Designing a minibinder for ureidoglycolate hydrolase

The target is ureidoglycolate hydrolase from Cyanophyceae.

Target sequence: MGDLQDLIASTLTPAAFAPFGFVIQPQPDADPWQPGDAELHFRGGPPRLYLMTLPPRGLALSELARHRLVSQALGAIDSPDWFLVVARPDHPADRPFDPATDLHAFRIPSRRLVVLHPGTWHAGPLFEGPGERVFLNLESRTTNLDDRTLLPIGGSGRCVVVSDAAVGRH

Starting binder sequence: MNIDDMTREEQIEFTEERIADTAAQIQRLVDALAAERASSNADPEAIQSIEEQILSYRFYKRFLEEELAELQA

Predicted complex (target, then binder):
């Protein structure tokens, strides 16, 4: 049992991310709905779309959060790769995460959004310094008031995301 | 609104509604996939995108079904 375990990040792909949500990639501008568009679910309040300025808190994490009423969207506005750690929506809220089996780390390139299934557990955006970064966040106006559940990593442990960039392949 | 503030019966109804909505979306995507595959100008990237969306919705539907089963147990 290590309190600080490595989570090897995979580069984001839609197939690998599918249990957790959708990946939105750039596509030609078109009027009708396109297959690359995500259908969004909102209950419990109107959508809230905003830009978050976040300090660099590093790649370590000790807990994940979930939102069960909304399809949360996240993406970097003006920065290079960033990281997100996720767990399946069906992970029970009363069983702390086992990093080896329950947690999945993704390296997320620029020009992508992720849209989480309602209930997907997540930690992030995770990134290293030196500067602050800006992220698009879509949720509801009340998500952080009445639709946020936190759950720790087991054994009071912490994980550190390790990039797959040194290996460079997927 | 917080799901945990709902009664068990309200949570069941909410979850059933979400399952039905997700199933309808899957069916729309299945129909779109069939139409794209039948097209004389079928686009492999469009096919892949539709398949990836279906996969994501099927995972979500499965999560909802598991949650419904727990609520009804």

Every structure and every change in binding described here is computed rather than measured.

1. What happens when the starting binder, our baseline, takes the swaps Asn2Tyr, Leu55Val and Phe59Leu? Prediction: a large loss. In the baseline, Asn2 in the opening loop hydrogen-bonds to the backbone of target Asp146. On helix 2, Leu55 rests on target Ala18, and Phe59 covers Ala18 and Pro19. Shrinking both may leave that nonpolar patch poorly covered, but the model cannot place this candidate reliably. The baseline stays.

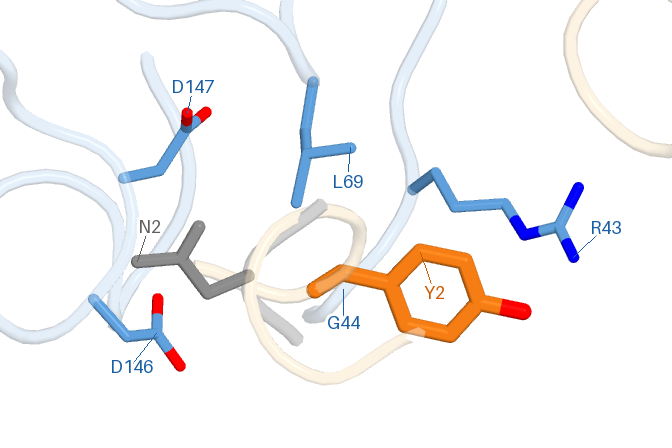
Asn2Tyr is overlaid on the baseline pose near target Arg43 and Asp146, with the old side chain gray, the new one orange and target residues blue. Here and below, any dashes link polar atoms that lie close in one sampled model; the text goes by what most predictions agree on, which may be fewer bonds.

2. How does the binder fare with Ser49Ala, Ile50Leu, Gln53Glu and Tyr60Lys? Prediction: it underperforms badly in silico, with no dependable binding position. Binder Gln53 hydrogen-bonds to the target backbone at Pro35 and Asp37, and Tyr60 lies against target His117 and Pro118. Glutamate lacks the amide's hydrogen-bond donor and lysine lacks a ring, so either could be costly. The other two swaps both sit by target Pro35.

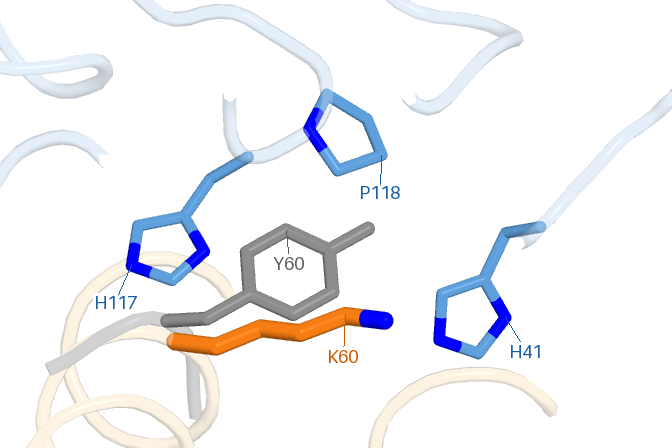
Tyr60Lys is overlaid on the baseline pose beside target His41, His117 and Pro118.

3. What about Met1Asn, Phe14Asp and Phe59Val? Prediction: this candidate comes out behind. Binder Met1 and Phe14 both lean on target Arg43, and Phe14 also meets target Leu69. Aspartate would put a charge beside that leucine, while valine offers target Ala18 and Pro19 less surface. These are inferences, since the new complex is uncertain.

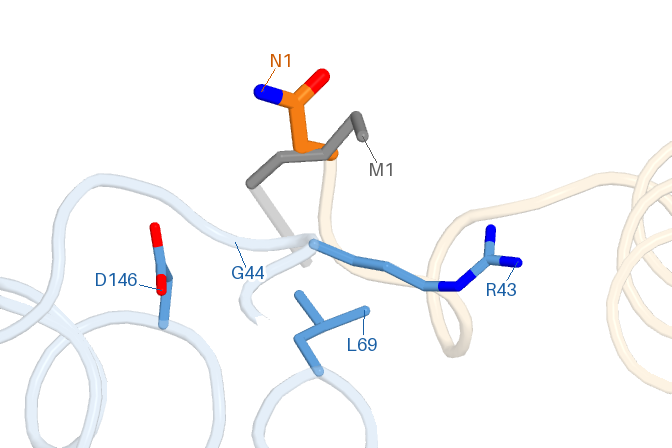
Met1Asn is shown with target Arg43, Gly44 and Asp146.

4. Where do Ser56Tyr, Phe59Tyr, Tyr60Ser and Glu67Asp lead? Prediction: to a design far less likely to bind, by the model, and without a settled pose. Binder Ser56 sits close against target Ala18 and Phe22 and bonds to the Gly21 backbone, so tyrosine probably has too little room. The candidate also removes the ring facing target Pro118 and shortens the acid that pairs with target Arg68.

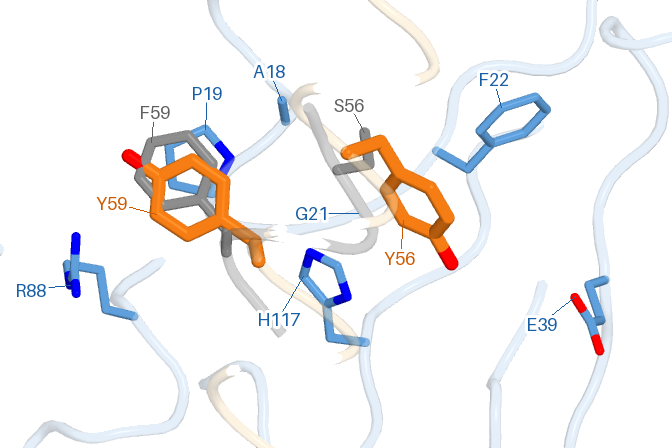
Ser56Tyr and Phe59Tyr appear with target Ala18, Pro19, Gly21 and Phe22.

5. What should we expect from Asp21Glu, Gln25Tyr, Ser40Ala and Phe59Leu? Prediction: the set is computed to be strongly unfavorable. Binder Asp21 and Ser40 have no lasting contacts, and Gln25 only grazes target Trp33 and Glu39. A bulky tyrosine might crowd that spot, or leucine might fit target Ala18 and Pro19 poorly. No trustworthy structure emerges to distinguish these possibilities.

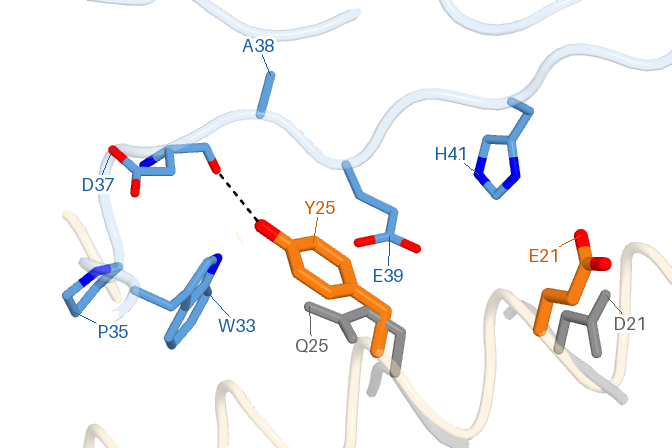
Gln25Tyr and Asp21Glu are drawn with target Trp33, Glu39 and His41.

6. How do Asp21Glu, Ala24Arg, Ser49Lys and Phe59Ile compare with the baseline? Prediction: the candidate outperforms it in silico. Binder Glu21, one carbon longer than aspartate, reaches from helix 1 to form a salt bridge with target Arg43. Lys49 hydrogen-bonds to target Gln27, where serine only brushed Pro35 and Gly36. Ile59 still covers target Ala18 and Pro19, so that contact needs no ring, and Arg24 finds no steady partner. The opening loop also shifts, trading Met1's backbone bonds for new ones from Asn2 and Ile3. No swap can take sole credit, and all four enter the new baseline.

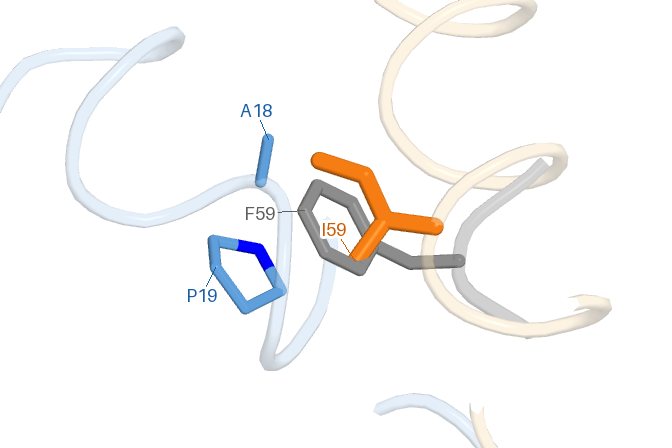
Phe59Ile is shown against target Ala18 and Pro19.

7. What follows from Gln25Pro, Gln53Met and Phe63Ile? Prediction: a loss against the new baseline. Binder Gln25 gives up the hydrogen bonds it now makes to target Glu39 and His41, and proline may also strain helix 1. Met53 keeps contact with target Phe22 but loses the bonds to the Gly36 and Asp37 backbone. Ile63 touches the same residues as phenylalanine, which makes the missing polar contacts a plausible cause.

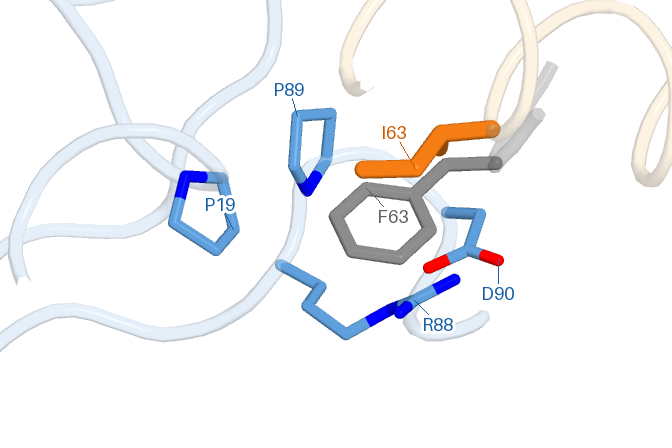
Phe63Ile appears among target Pro19, Arg88, Pro89 and Asp90.

8. Which way do Thr7Ser, Glu52Asp and Tyr57His move the design? Prediction: it comes out about level. Binder position 7 has no regular partner either way, and Asp52 still rests on target Pro14. His57 keeps a ring on target Phe22 while losing tyrosine's contacts with His117 and the Glu39 backbone. Binder Gln53 loses hydrogen bonds too, but new packing elsewhere may compensate. These swaps are not kept.

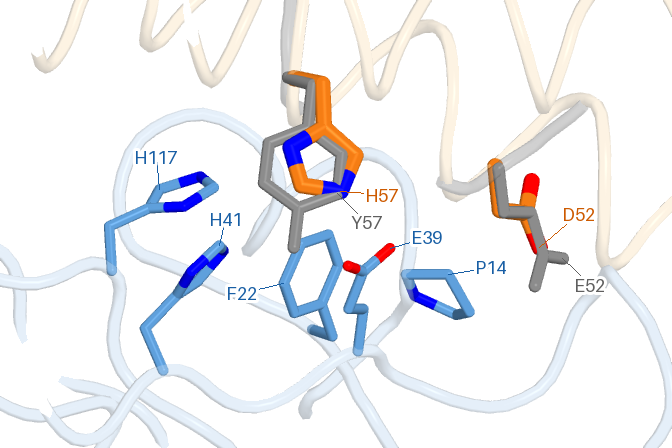
Tyr57His and Glu52Asp are shown with target Pro14, Phe22, Glu39 and His117.

9. What if the binder carries Ile3Glu, Gln25Glu, Ser56Asp and Tyr57Val? Prediction: it falls far behind, and its placement becomes uncertain. Each new acid faces a likely difficulty. Glu3 replaces a nonpolar contact with target Leu69, Glu25 would face the like charge of target Glu39, and Asp56 would bury a charge by target Ala18 and Phe22. Valine also removes the ring lying on target Phe22 and His117.

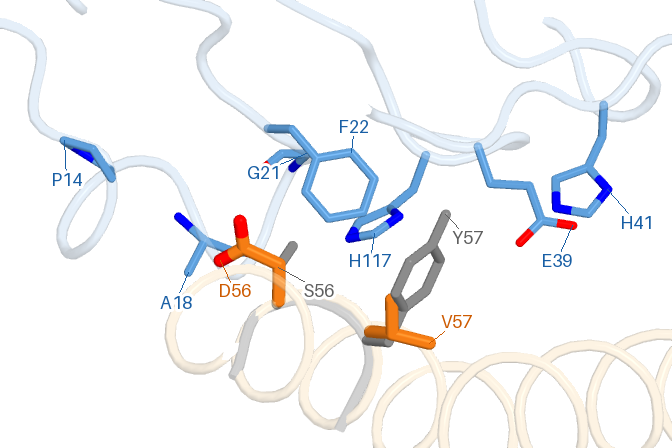
Ser56Asp and Tyr57Val are overlaid on the baseline pose near target Ala18, Phe22 and His117.

10. How does the model respond to Asp4Gly, Arg18Lys, Tyr60Arg and Phe63Ile? Prediction: binding is much less likely, and no clear arrangement emerges. Glycine cannot make binder Asp4's salt bridges to target Arg66 and Arg68. Arginine is probably a poor substitute for Tyr60, whose ring nestles among target Pro89, His117 and Pro118. The other swaps look milder, though Arg18 bonds to the backbone of target Arg68 and Phe63 spans target Pro19 and Pro89.

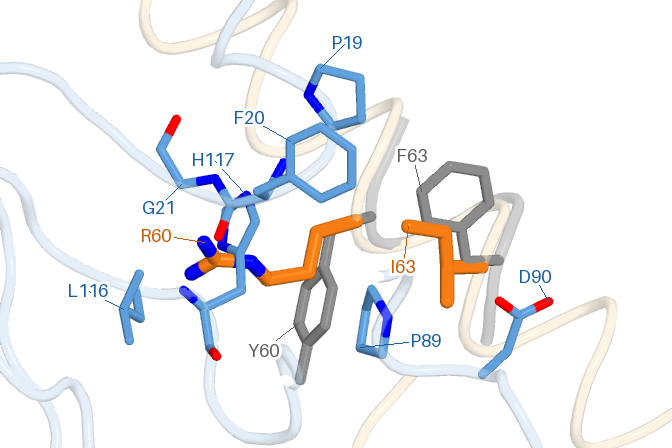
Tyr60Arg and Phe63Ile are placed on the baseline pose by target Pro19, Pro89 and His117.

11. What comes of Gln11Ile, Ile50Gln, Gln53Leu and Glu67Trp? Prediction: a steep loss. Binder Gln11 and Glu67 hold target Arg68 through a hydrogen bond and a salt bridge, which their replacements cannot reproduce. Leu53 likewise cannot bond to the target backbone through its side chain, and Gln50 brings a polar group to target Pro35. The chemistry seems mismatched at several sites, although there is no reliable pose to inspect.

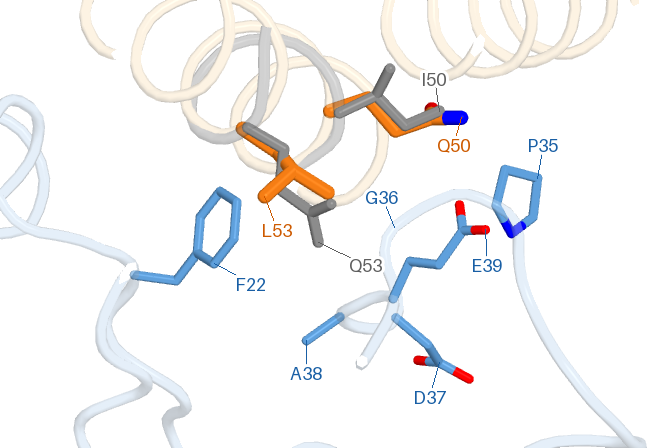
Gln53Leu and Ile50Gln are overlaid on the baseline pose near target Phe22, Pro35 and Gly36.

12. And what of Ile3Lys, Asp4Ser, Ile50Trp and Ser56Tyr? Prediction: the candidate underperforms by a wide margin and cannot be positioned with confidence. The binder's opening loop gains a positive charge and loses a negative one beside target Arg66 and Arg68, inviting repulsion. Tryptophan adds bulk at target Pro35. Ser56Tyr, as in candidate 4, may overfill its site, but neither candidate tests it alone.

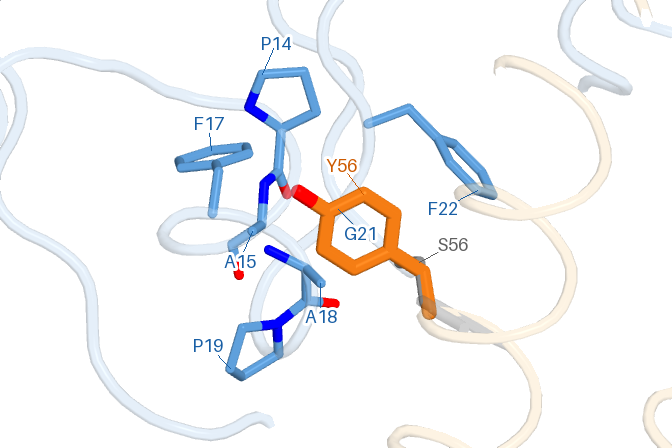
Ser56Tyr is superimposed on the baseline pose beside target Ala18, Gly21 and Phe22.

13. What is the effect of Gln25Glu, Glu52His and Gln53Arg? Prediction: they are computed to be highly unfavorable. Binder Glu25 would again place an acid next to target Glu39. Arginine may be too long for Gln53's niche between target Phe22 and the Gly36 and Asp37 backbone, and histidine changes the partner of target Pro14. With the bound geometry unresolved, the cause stays open.

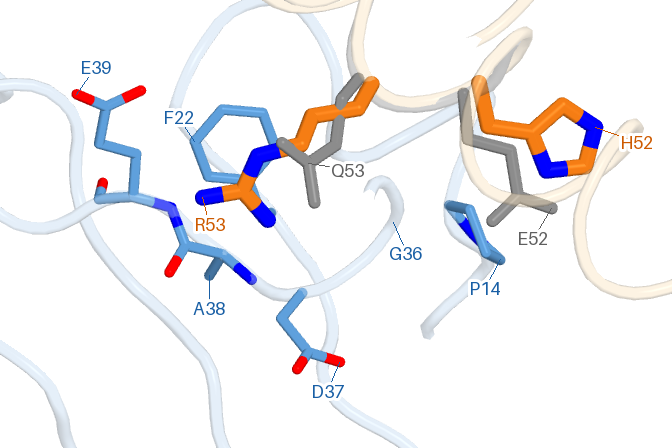
Gln53Arg and Glu52His are placed on the baseline pose near target Pro14, Phe22 and Asp37.

14. Where do Asn2Ser, Phe14Tyr and Lys49Glu leave the binder? Prediction: far behind the baseline, with no convincing fit. Serine may be too short for Asn2's hydrogen bonds to target Thr149 and the Arg148 backbone. Tyrosine adds a hydroxyl to a ring pressed against target Arg68 and Leu69. Glu49 reverses the charge of the side chain bonded to target Gln27, near a target loop that is already acidic.

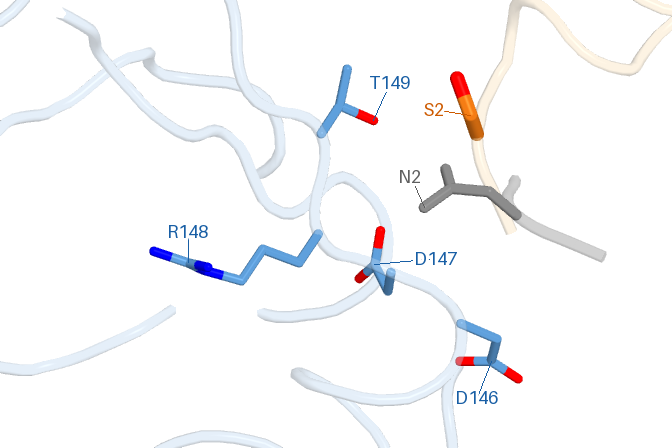
Asn2Ser is overlaid on the baseline pose by target Asp146, Arg148 and Thr149.

15. How do Met1Asn, Ile50Tyr and Phe63Tyr turn out? Prediction: a large loss. Yet each new side chain keeps its predecessor's partners: Asn1 skims target Asp146, Tyr50 rests on target Pro35, and Tyr63 meets target Pro19, Arg88, Pro89 and Asp90. Elsewhere, contacts are both gained and lost, with binder Ala32 leaving target Pro35. The contacts do not explain so large a drop.

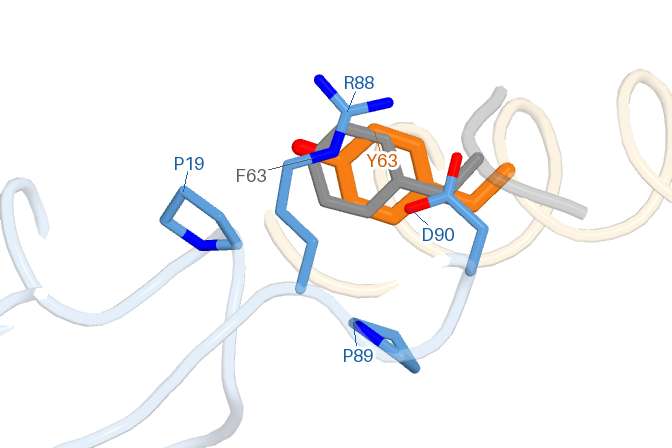
Phe63Tyr is shown among target Pro19, Arg88, Pro89 and Asp90.

16. What happens with Asp4Leu, Gln25Asp, Tyr57Leu and Tyr60Met? Prediction: by the model, this candidate is far less likely to bind, and its position is unclear. Leu4 cannot pair with target Arg66 and Arg68, and Asp25 brings another acid toward target Glu39. Replacing both tyrosines removes the rings around target His117 and the hydroxyls available to the target backbone. Any of these could contribute.

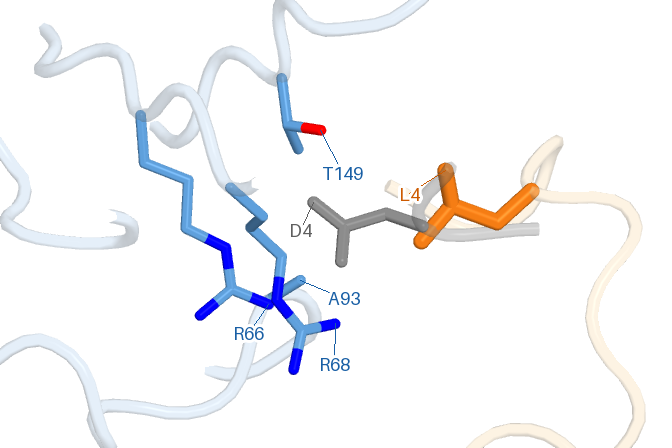
Asp4Leu is superimposed on the baseline pose near target Arg66, Arg68 and Thr149.

17. What do Arg18Met, Ser40Ala and Glu70Arg do? Prediction: the candidate comes out ahead. Binder Arg18 bonds to the backbone of target Arg68 but sits near the like charge of Arg43. Neutral Met18 instead lies against target Arg43 and Pro118, plausibly relieving repulsion. Where Glu70 has no stable partner, Arg70 hydrogen-bonds to the backbone of target Asp90 and rests on Pro92. Ala40, like serine, stays out of steady contact. The gain comes despite lost hydrogen bonds at binder Ile3 and Gln25, and it belongs to the three swaps together. All are kept.

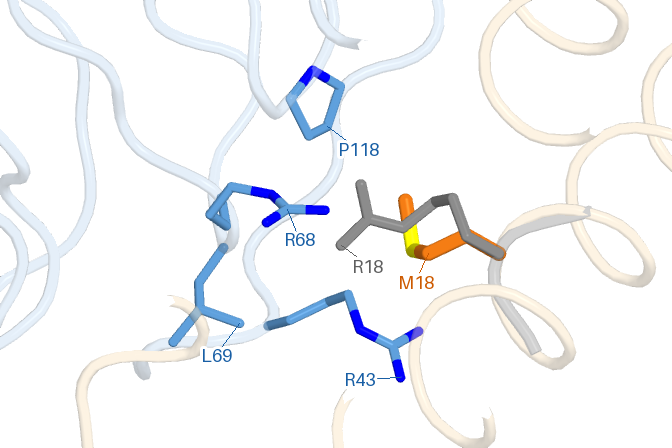
Arg18Met is shown with target Arg43, Arg68, Leu69 and Pro118.

The best design is candidate 17, which comes out far ahead of the start in the prediction and has a confidently modelled interface. It carries Arg18Met, Asp21Glu, Ala24Arg, Ser40Ala, Ser49Lys, Phe59Ile and Glu70Arg.

Final binder sequence: MNIDDMTREEQIEFTEEMIAETARQIQRLVDALAAERASANADPEAIQKIEEQILSYRIYKRFLEEELARLQA

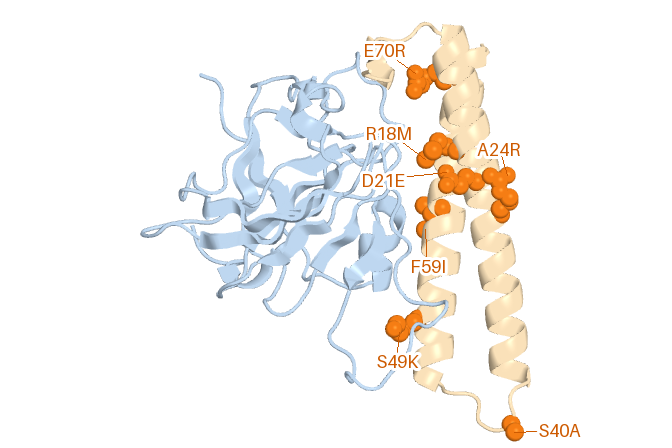
The final complex shows the target in pale blue, the binder in pale orange and the side chains that differ from the start as orange spheres.

So what does this target want from a binder? Along helix 2, the predictions favor a small polar residue at 56, an amide at 53 for the target backbone, and rings at 57, 60 and 63 against target Phe22, His117 and the nearby prolines. Nonpolar side chains at binder 50, 55 and 59 cover target Pro35, Ala18 and Pro19.

Around that core, they favor acids at binder 4 and 67 for target Arg68, with Asp4 also reaching Arg66, and at 17 and 21 for target Arg43. Nonpolar residues at binder 3 and 14 meet target Leu69, a neutral one at 18 adjoins target Arg43, and binder Asn2 ties the opening loop to target Thr149. Long basic side chains at binder 49 and 70 reach the target loops bearing Asp37 and Asp90.

The predictions disfavor candidates with bulk or charge at binder 56, an acid at 25, or the loss of Asp4, Gln53 or Tyr60. Because every candidate combines several swaps, each of these preferences is an inference from the overall pattern.